Nanobody design against a halobacterial output domain-containing protein

The target is a Halobacterial output domain-containing protein from Halobacteria, possibly a single domain of it: MSTRIALDDWDRVVEELEAFGRGGEVTTDEDAVRLEFGNARVTVTRAGEVRTGMPLHDFEQTGEATLVLDHDAGELTVEGDDGEYTFRRPGG

Starting nanobody (numbered sequentially, like the target): EVQLQASGGGLVQAGGSLRLSCAASRSIANALGSGWYRQAPGKQRELVASITRDGAELYPDSVKGRFAISRDNAENTVYLQMNSLKPEDTAVYYCNTIPNPGEGFWGQGTQVTVSS

Predicted starting complex, target first:
């Protein structure tokens, strides 16, 4: 099951990302949610930035974006103006 | 000082599959991450898949659902399974591993050619 969330629905973004991030480390403050799975990181800010950071490659999206979460598959897709990227958490 | 040997490329018809292998000269089990990149003539090299030590994966939309990266630490090998290949996937594919921060090693490229 996939859940689609616009970034301006911040309460929902926080709820879904906290659920997605269980099994890793989740840090939530007023302006951002940060997920860490070992040395892989995902950051989503209230200002609309989505950043994925890994030792090999970083992706960054600013502006209008939609998050698509598939909690069963362990996938987070970022759909933005410049294209989309899919992050798959360890362990599915 | 890690040597990487990429193999498995070739000529394949659209819709077909290939599996690329990247064999490392020493253990990559503790490397921070590994990945596959591709470069078509006249274009910049682009990431097609990466995997971290802990198993997180990252894919651009252009290959999502069609390519899968995996790692076999016992064989010191990283794989790229490529399914539903398209002519746009034609490129030289390179593997890369980062044992430590700021230190990356690249394999020789392997040519993938997808005909319509």
């Amino acid at each position: 099951m996939s859940t689609r969330i616009a970034l301006d629905d911040w309460d929902r973004v926080v709820e879904e990302l906290e659920a997605f991030g269980r099994g890793g480390e989740v840090t939530t403050d007023e302006d951002a949610v940060r997920l860490e799975f070992g040395n892989a990181r995902v950051t989503v800010t209230r200002a609309g930035e989505v950043r994925t950071g890994m030792p090999l490659h970083d992706f960054e999206q600013t502006g209008e974006a939609t998050l698509v979460l598939d909690h069963d598959a362990g996938e987070l897709t970022v759909e933005g103006d410049d294209g989309e990227y899919t992050f798959r958490r360890p362990g599915g | 000082e890690v040597q990487l040997q990429a193999s498995g490329g070739g000529l394949v018809q659209a819709g077909g599959s290939l599996r690329l292998s990247c064999a490392a000269s020493r253990s990559i089990a503790n490397a921070l991450g590994s990945g596959w990149y591709r470069q078509a003539p006249g274009k910049q090299r682009e990431l097609v898949a990466s995997i971290t030590r802990d198993g997180a994966e990252l894919y651009p939309d252009s290959v999502k659902g069609r390519f899968a990266i995996s790692r076999d630490n016992a064989e010191n090998t990283v794989y790229l399974q490529m399914n539903s290949l398209k002519p746009e996937d034609t490129a030289v594919y390179y593997c890369n591993t980062i044992p430590n921060p700021g230190e990356g090693f690249w394999g020789q490229g392997t040519q993938v050619t997808v005909s319509s």

All structures here are predicted, and every effect on binding is computed from them rather than measured.

Trial 1. The replacement p.Gly102Asp alters a binder CDR3 residue with no stable target contact. Predicted affinity is higher, and the variant becomes the incumbent. Asp102 also makes no lasting contact, so the interface does not explain the gain.

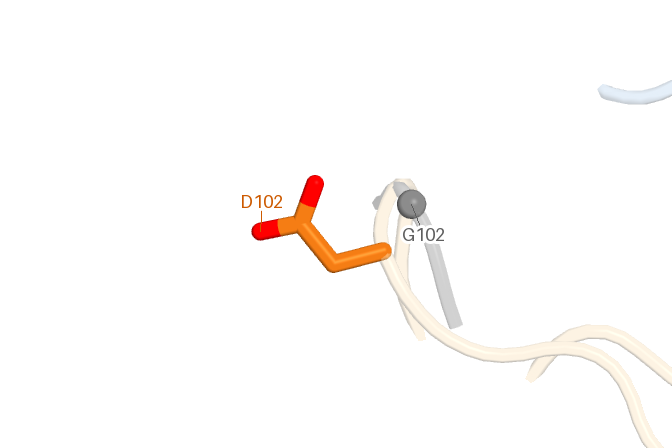
Close-up of p.Gly102Asp, with no target residue near enough to draw; in the close-ups, old side chains are gray, new ones orange and target residues blue. These views use one predicted model apiece and draw its polar contacts as dashes; the text counts only contacts that most of the models share.

Trial 2. Two CDR2 replacements come together, p.Gly55Ile and p.Ala56Ile. Gly55 grazes target Arg88 and Pro90, while Ala56 rests against target Phe87 and Pro90. The pair badly underperforms in silico and is dropped. No reliable binding arrangement is predicted. Two branched side chains may crowd this spot, though their effects cannot be separated.

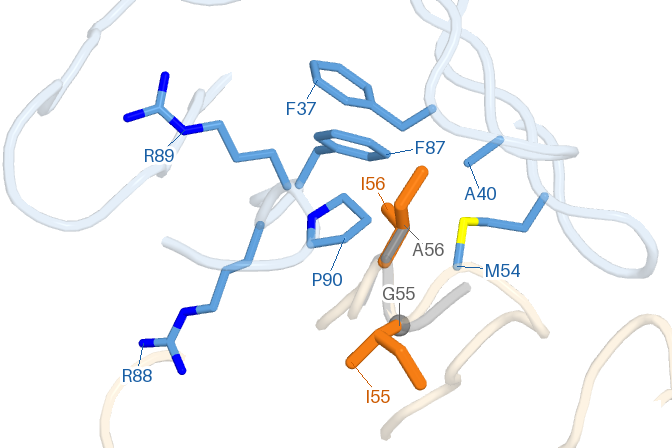
p.Gly55Ile and p.Ala56Ile laid onto the earlier design's pose, near target Phe87, Arg88 and Pro90.

Trial 3. The CDR2 replacement p.Asp54Arg reverses the charge of a residue that brushes target Phe37, Gly38, Asn39 and Pro90. Predicted affinity is far lower, and the incumbent stays. The variant cannot be placed on the target with confidence, perhaps because a long, positive side chain suits this loop poorly.

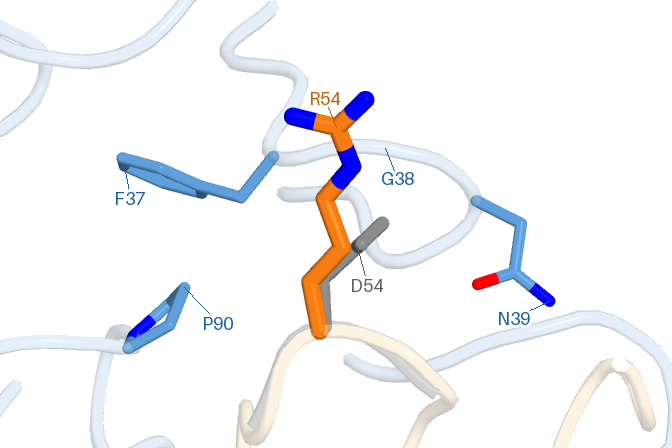
p.Asp54Arg beside target Phe37, Gly38, Asn39 and Pro90.

Trial 4. This trial pairs p.Asp54Glu with p.Ile98Ala. Asp54 lies loosely along the target's Gly38–Asn39 loop, and Ile98 in CDR3 sits against target Leu56. The variant outperforms the incumbent in silico, and both replacements are kept. Glu54 presses against Gly38 and Asn39 and hydrogen-bonds to both the backbone and side chain of Asn39, while Ala98 still reaches Leu56. Binder Leu32 trades its backbone hydrogen bond to Asn39 for packing, binder Thr52 gains target Asn39 and Pro55, and binder Tyr37 loses target His57. Glutamate's extra reach is a plausible cause, but neither replacement is tested alone.

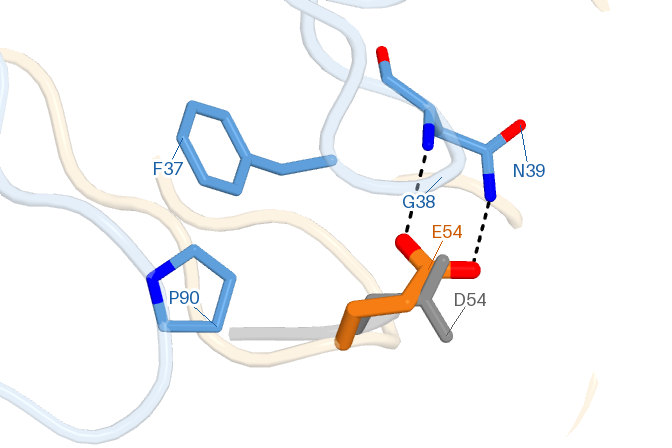
p.Asp54Glu with target Phe37, Gly38, Asn39 and Pro90.

Trial 5. In CDR2, p.Arg53Ile accompanies p.Leu58Phe. Arg53 only skims target Asn39, whereas Leu58 nestles among target Thr52, Met54, Phe59, Tyr85 and Phe87. Predicted affinity falls steeply, so neither is retained. No credible complex emerges. A ring may fit Leu58's hydrophobic patch badly, although losing the arginine could also matter.

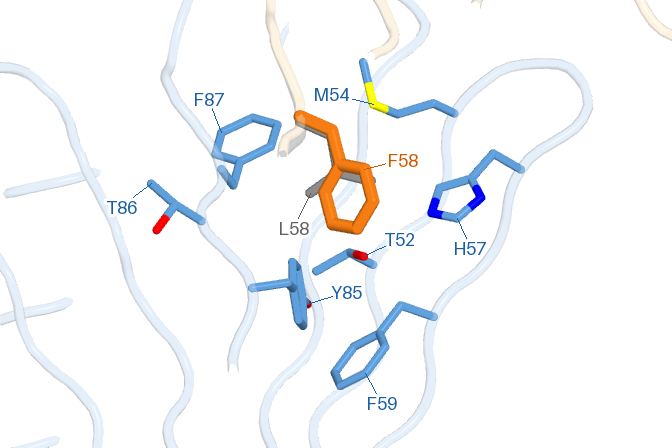
p.Leu58Phe among target Thr52, Met54, Phe59, Tyr85 and Phe87.

Trial 6. With p.Ala56Arg, the binder methyl group lying against target Phe87 and Pro90 gives way to a long, charged chain. The variant underperforms by a wide margin in silico and is discarded. Its position on the target is uncertain. Arginine is probably too large and polar for this nonpolar niche.

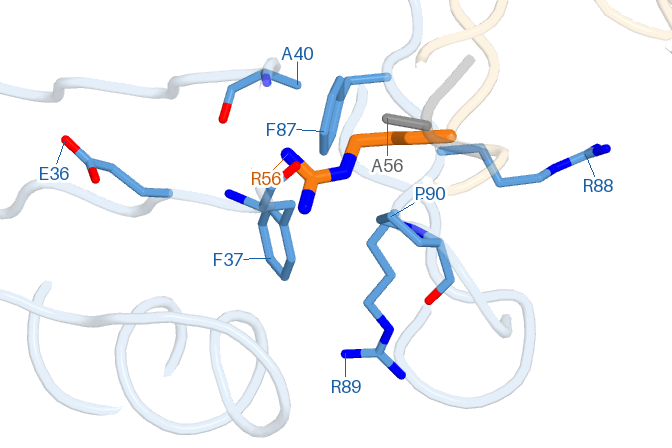
p.Ala56Arg laid onto the earlier design's pose, near target Phe87, Arg88 and Pro90.

Trial 7. The replacement p.Pro99Val changes a CDR3 residue that has no persistent contact with the target. Predicted affinity is higher, making this the new incumbent. Val99 has no such contact either, and packing is lost between binder Leu58 and target Phe87 and between binder Asn96 and target Leu56. These contacts do not account for the improvement; removing proline's backbone constraint may let the loop settle differently.

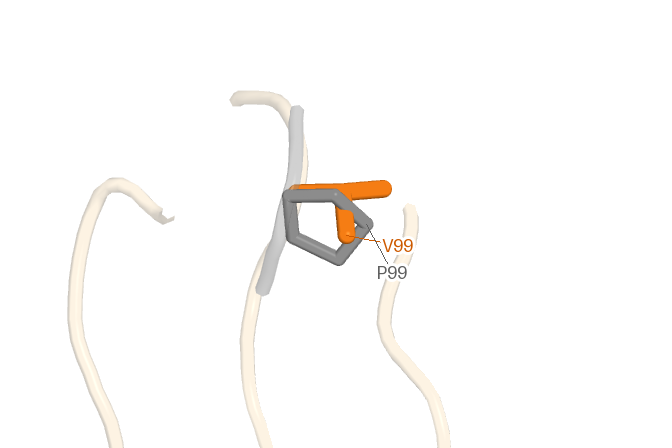
p.Pro99Val, with no target residue close enough to draw.

Trial 8. Next, p.Ala56His puts an imidazole ring where the binder's alanine meets target Phe87 and Pro90. The incumbent stands, as predicted affinity is much lower. No dependable pose is found, consistent with a site that has little room for bulk or polarity.

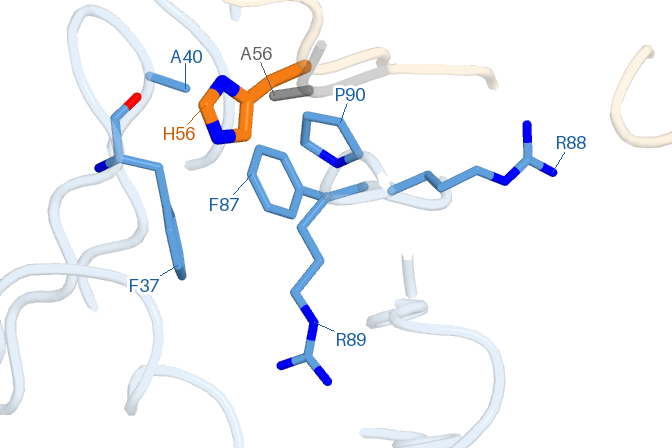
p.Ala56His near target Phe37, Ala40, Phe87 and Pro90.

Trial 9. In CDR3, p.Gly104Glu adds an acidic side chain to a residue in faint contact with target Leu56. It strongly underperforms in silico and is not kept. Glu104 lies against Leu56, and binder Tyr37 and Ser50 pick up target His57. Binder Leu58 regains target Phe87 but leaves target Thr52, and binder Thr52 loses target Pro55. A charge beside leucine, or the loss of glycine's flexibility, may outweigh the added packing.

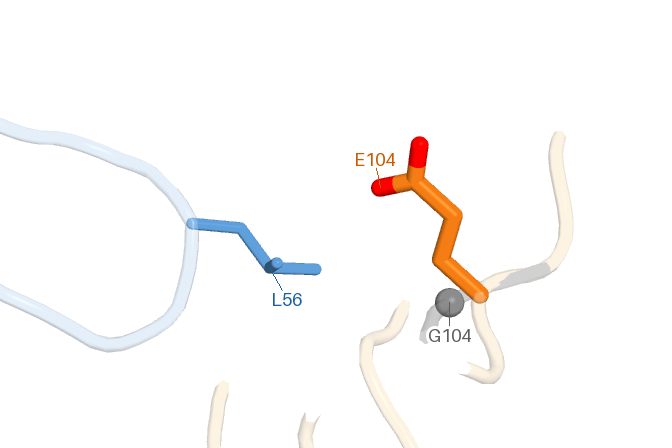
p.Gly104Glu next to target Leu56.

Trial 10. The replacement p.Gly55Tyr introduces a large ring where the binder lightly touches target Arg88, Arg89 and Pro90. Predicted affinity is essentially unchanged, and the incumbent remains. Tyr55 only grazes Arg88 and Pro90, so the position apparently has room but little to grip. This suggests that Ile56 was the greater problem in trial 2.

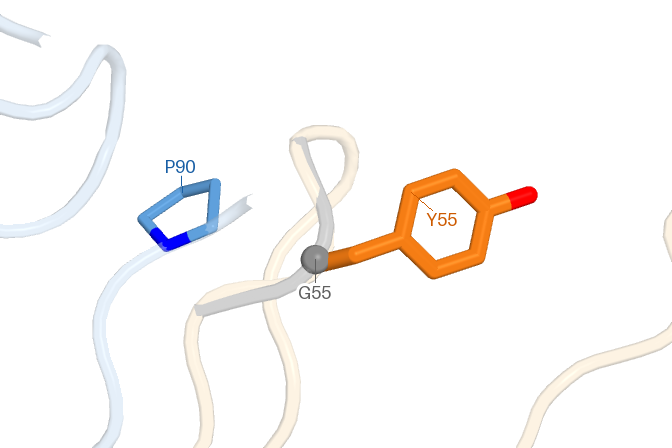
p.Gly55Tyr next to target Pro90.

Trial 11. With p.Glu54His, the binder gives up the glutamate that lies on target Gly38 and Asn39 and hydrogen-bonds to the latter. Predicted affinity is far lower, so Glu54 stays. His54 retains only the Gly38 contact. Binder Leu32 recovers its backbone bond to Asn39 and binder Tyr37 engages target Leu56 and His57, but binder Leu32 and Thr52 both leave target Pro55. Losing the glutamate's hydrogen bonds probably lets the interface shift.

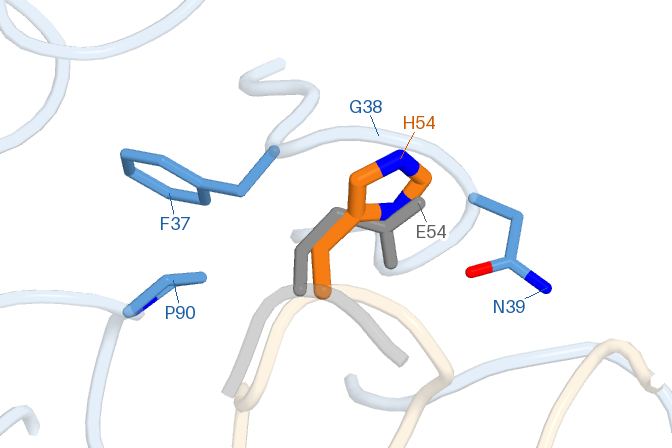
p.Glu54His beside target Phe37, Gly38, Asn39 and Pro90.

Trial 12. Here p.Leu58Phe is made alone, replacing a binder leucine seated on target Thr52, Met54, Phe59 and Tyr85. The variant heavily underperforms in silico and is set aside. Phe58 keeps target Thr52 but exchanges the others for Ala40, Gly53 and Phe87. The rigid ring seems unable to occupy leucine's place, which may also explain trial 5.

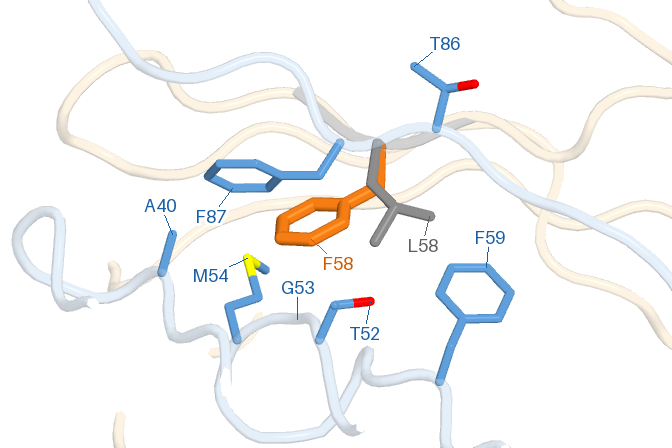
p.Leu58Phe among target Ala40, Thr52, Gly53, Met54, Phe59 and Phe87.

Trial 13. The replacements p.Gly55Leu and p.Leu58Ala are combined. Gly55 skirts target Arg88 to Pro90, and Leu58 fills the patch around target Met54 and Phe59. Predicted affinity drops sharply, leaving the incumbent in place. Leu55 hardly engages the target, and Ala58 holds only Met54 and Tyr85. Binder Leu47 also loses target Phe59, and binder Thr52 loses target Pro55. Since position 55 tolerates tyrosine, an underfilled patch at 58 is the likelier cause, though it is not isolated.

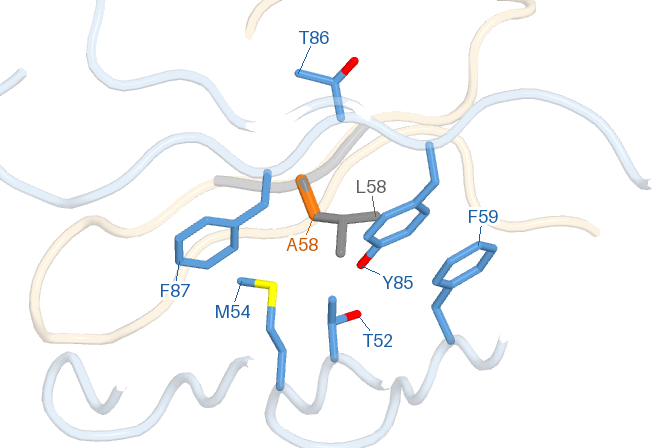
p.Leu58Ala among target Thr52, Met54, Phe59, Tyr85 and Phe87.

Trial 14. In CDR1, p.Gly33His enlarges a residue that just reaches target Pro55. The result greatly underperforms the incumbent in silico, and Gly33 is retained. His33 contacts target Met54 and Pro55 and hydrogen-bonds to the Pro55 backbone. However, binder Thr52 loses Pro55 and binder Ala98 loses target Leu56, so the ring may be wedging its neighbours off this loop.

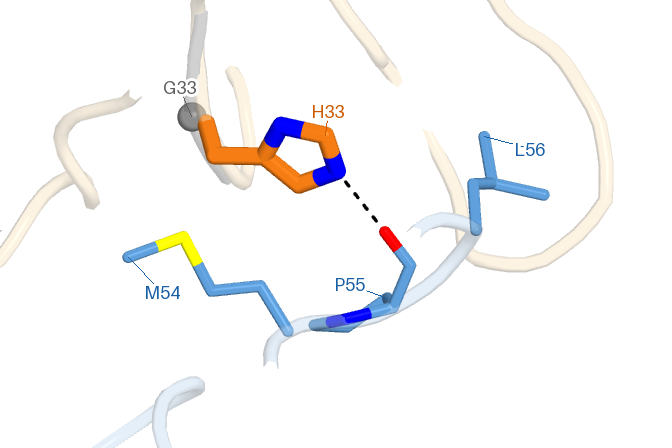
p.Gly33His with target Met54, Pro55 and Leu56.

Trial 15. The replacement p.Glu54Asn puts a shorter, neutral amide in place of the binder glutamate bonded to target Asn39. Predicted affinity is much lower, and the change is rejected. Asn54 merely brushes target Phe37, Gly38 and Pro90, much as the original aspartate did. Binder Thr52 loses target Asn39 and Pro55, and binder Leu58 loses target Met54. Taken with the aspartate, arginine and histidine variants, this suggests that glutamate's length and hydrogen-bond-accepting tip work together.

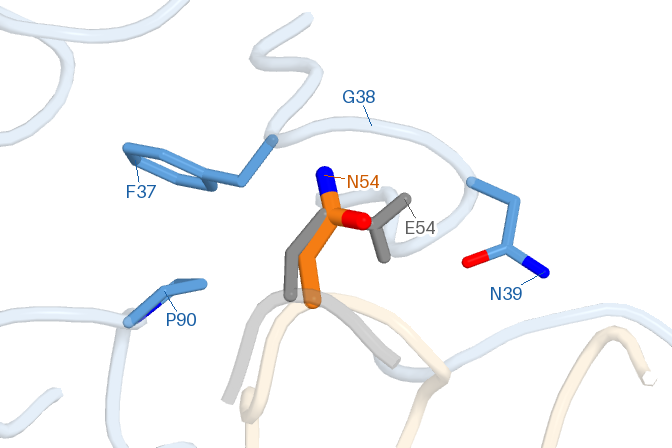
p.Glu54Asn beside target Phe37, Gly38, Asn39 and Pro90.

Trial 16. With p.Ala56Ser, a hydroxyl is added to the binder side chain resting on target Phe87 and Pro90. The variant underperforms markedly in silico and is not adopted. Ser56 keeps both contacts and adds target Arg89, but gains no hydrogen bond. An unpaired hydroxyl in a nonpolar niche may be costly, so small size alone appears insufficient.

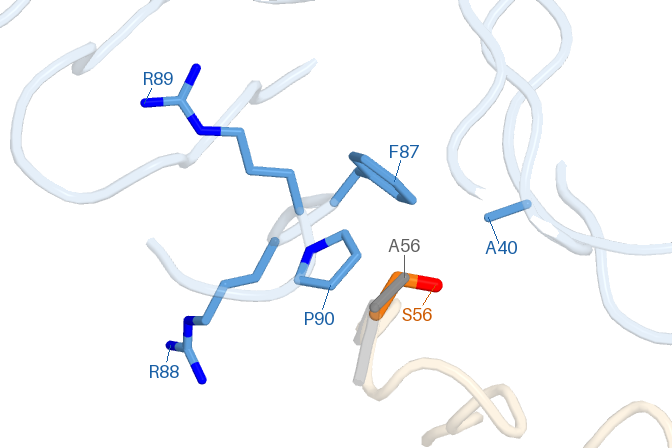
p.Ala56Ser near target Ala40, Phe87, Arg89 and Pro90.

The best design overall is the incumbent from trial 7, carrying p.Asp54Glu, p.Ile98Ala, p.Pro99Val and p.Gly102Asp. Its interface is confidently modelled, and its predicted affinity is far higher than at the start.

Final sequence: EVQLQASGGGLVQAGGSLRLSCAASRSIANALGSGWYRQAPGKQRELVASITREGAELYPDSVKGRFAISRDNAENTVYLQMNSLKPEDTAVYYCNTAVNPDEGFWGQGTQVTVSS

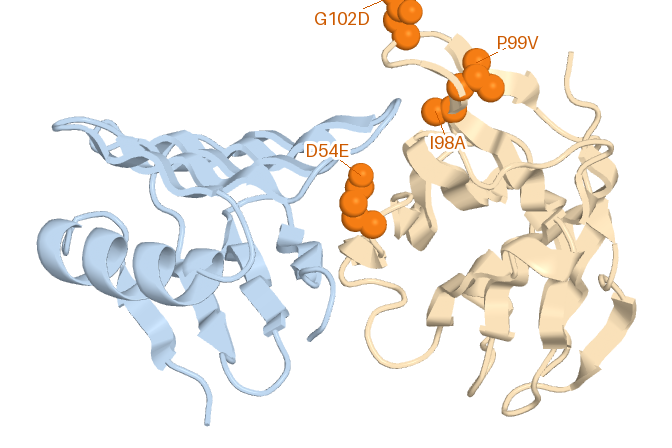
The final complex, with the target pale blue, the binder pale orange and side chains that differ from the start as orange spheres.

The predictions favor a binder that pairs with the target's edge strand, through backbone hydrogen bonds from binder Glu57, Tyr59 and Asp61 to target Arg88, Thr86 and Glu84, respectively. Salt bridges join binder Glu57 to target Arg88 and binder Lys64 to target Glu75, while binder Asp61 sits near the like charge of Glu84. None of these binder positions is varied in the trials.

Among the side chains tried, the predictions prefer glutamate at binder position 54 to reach target Asn39, small nonpolar alanine at 56 against target Phe87 and Pro90, and leucine at 58 on the patch around target Met54, Phe59 and Tyr85. Binder Leu32, Leu47, Thr52 and Ala98 cover the neighbouring surface, including target Pro55, Leu56 and His57. Val99 and Asp102 in CDR3 are favored without steady contact, and position 55 accepts tyrosine without benefit. The predictions argue against bulk or polarity at 56, a ring or probably a much smaller residue at 58, histidine at 33 and glutamate at 104, even where such replacements add contacts.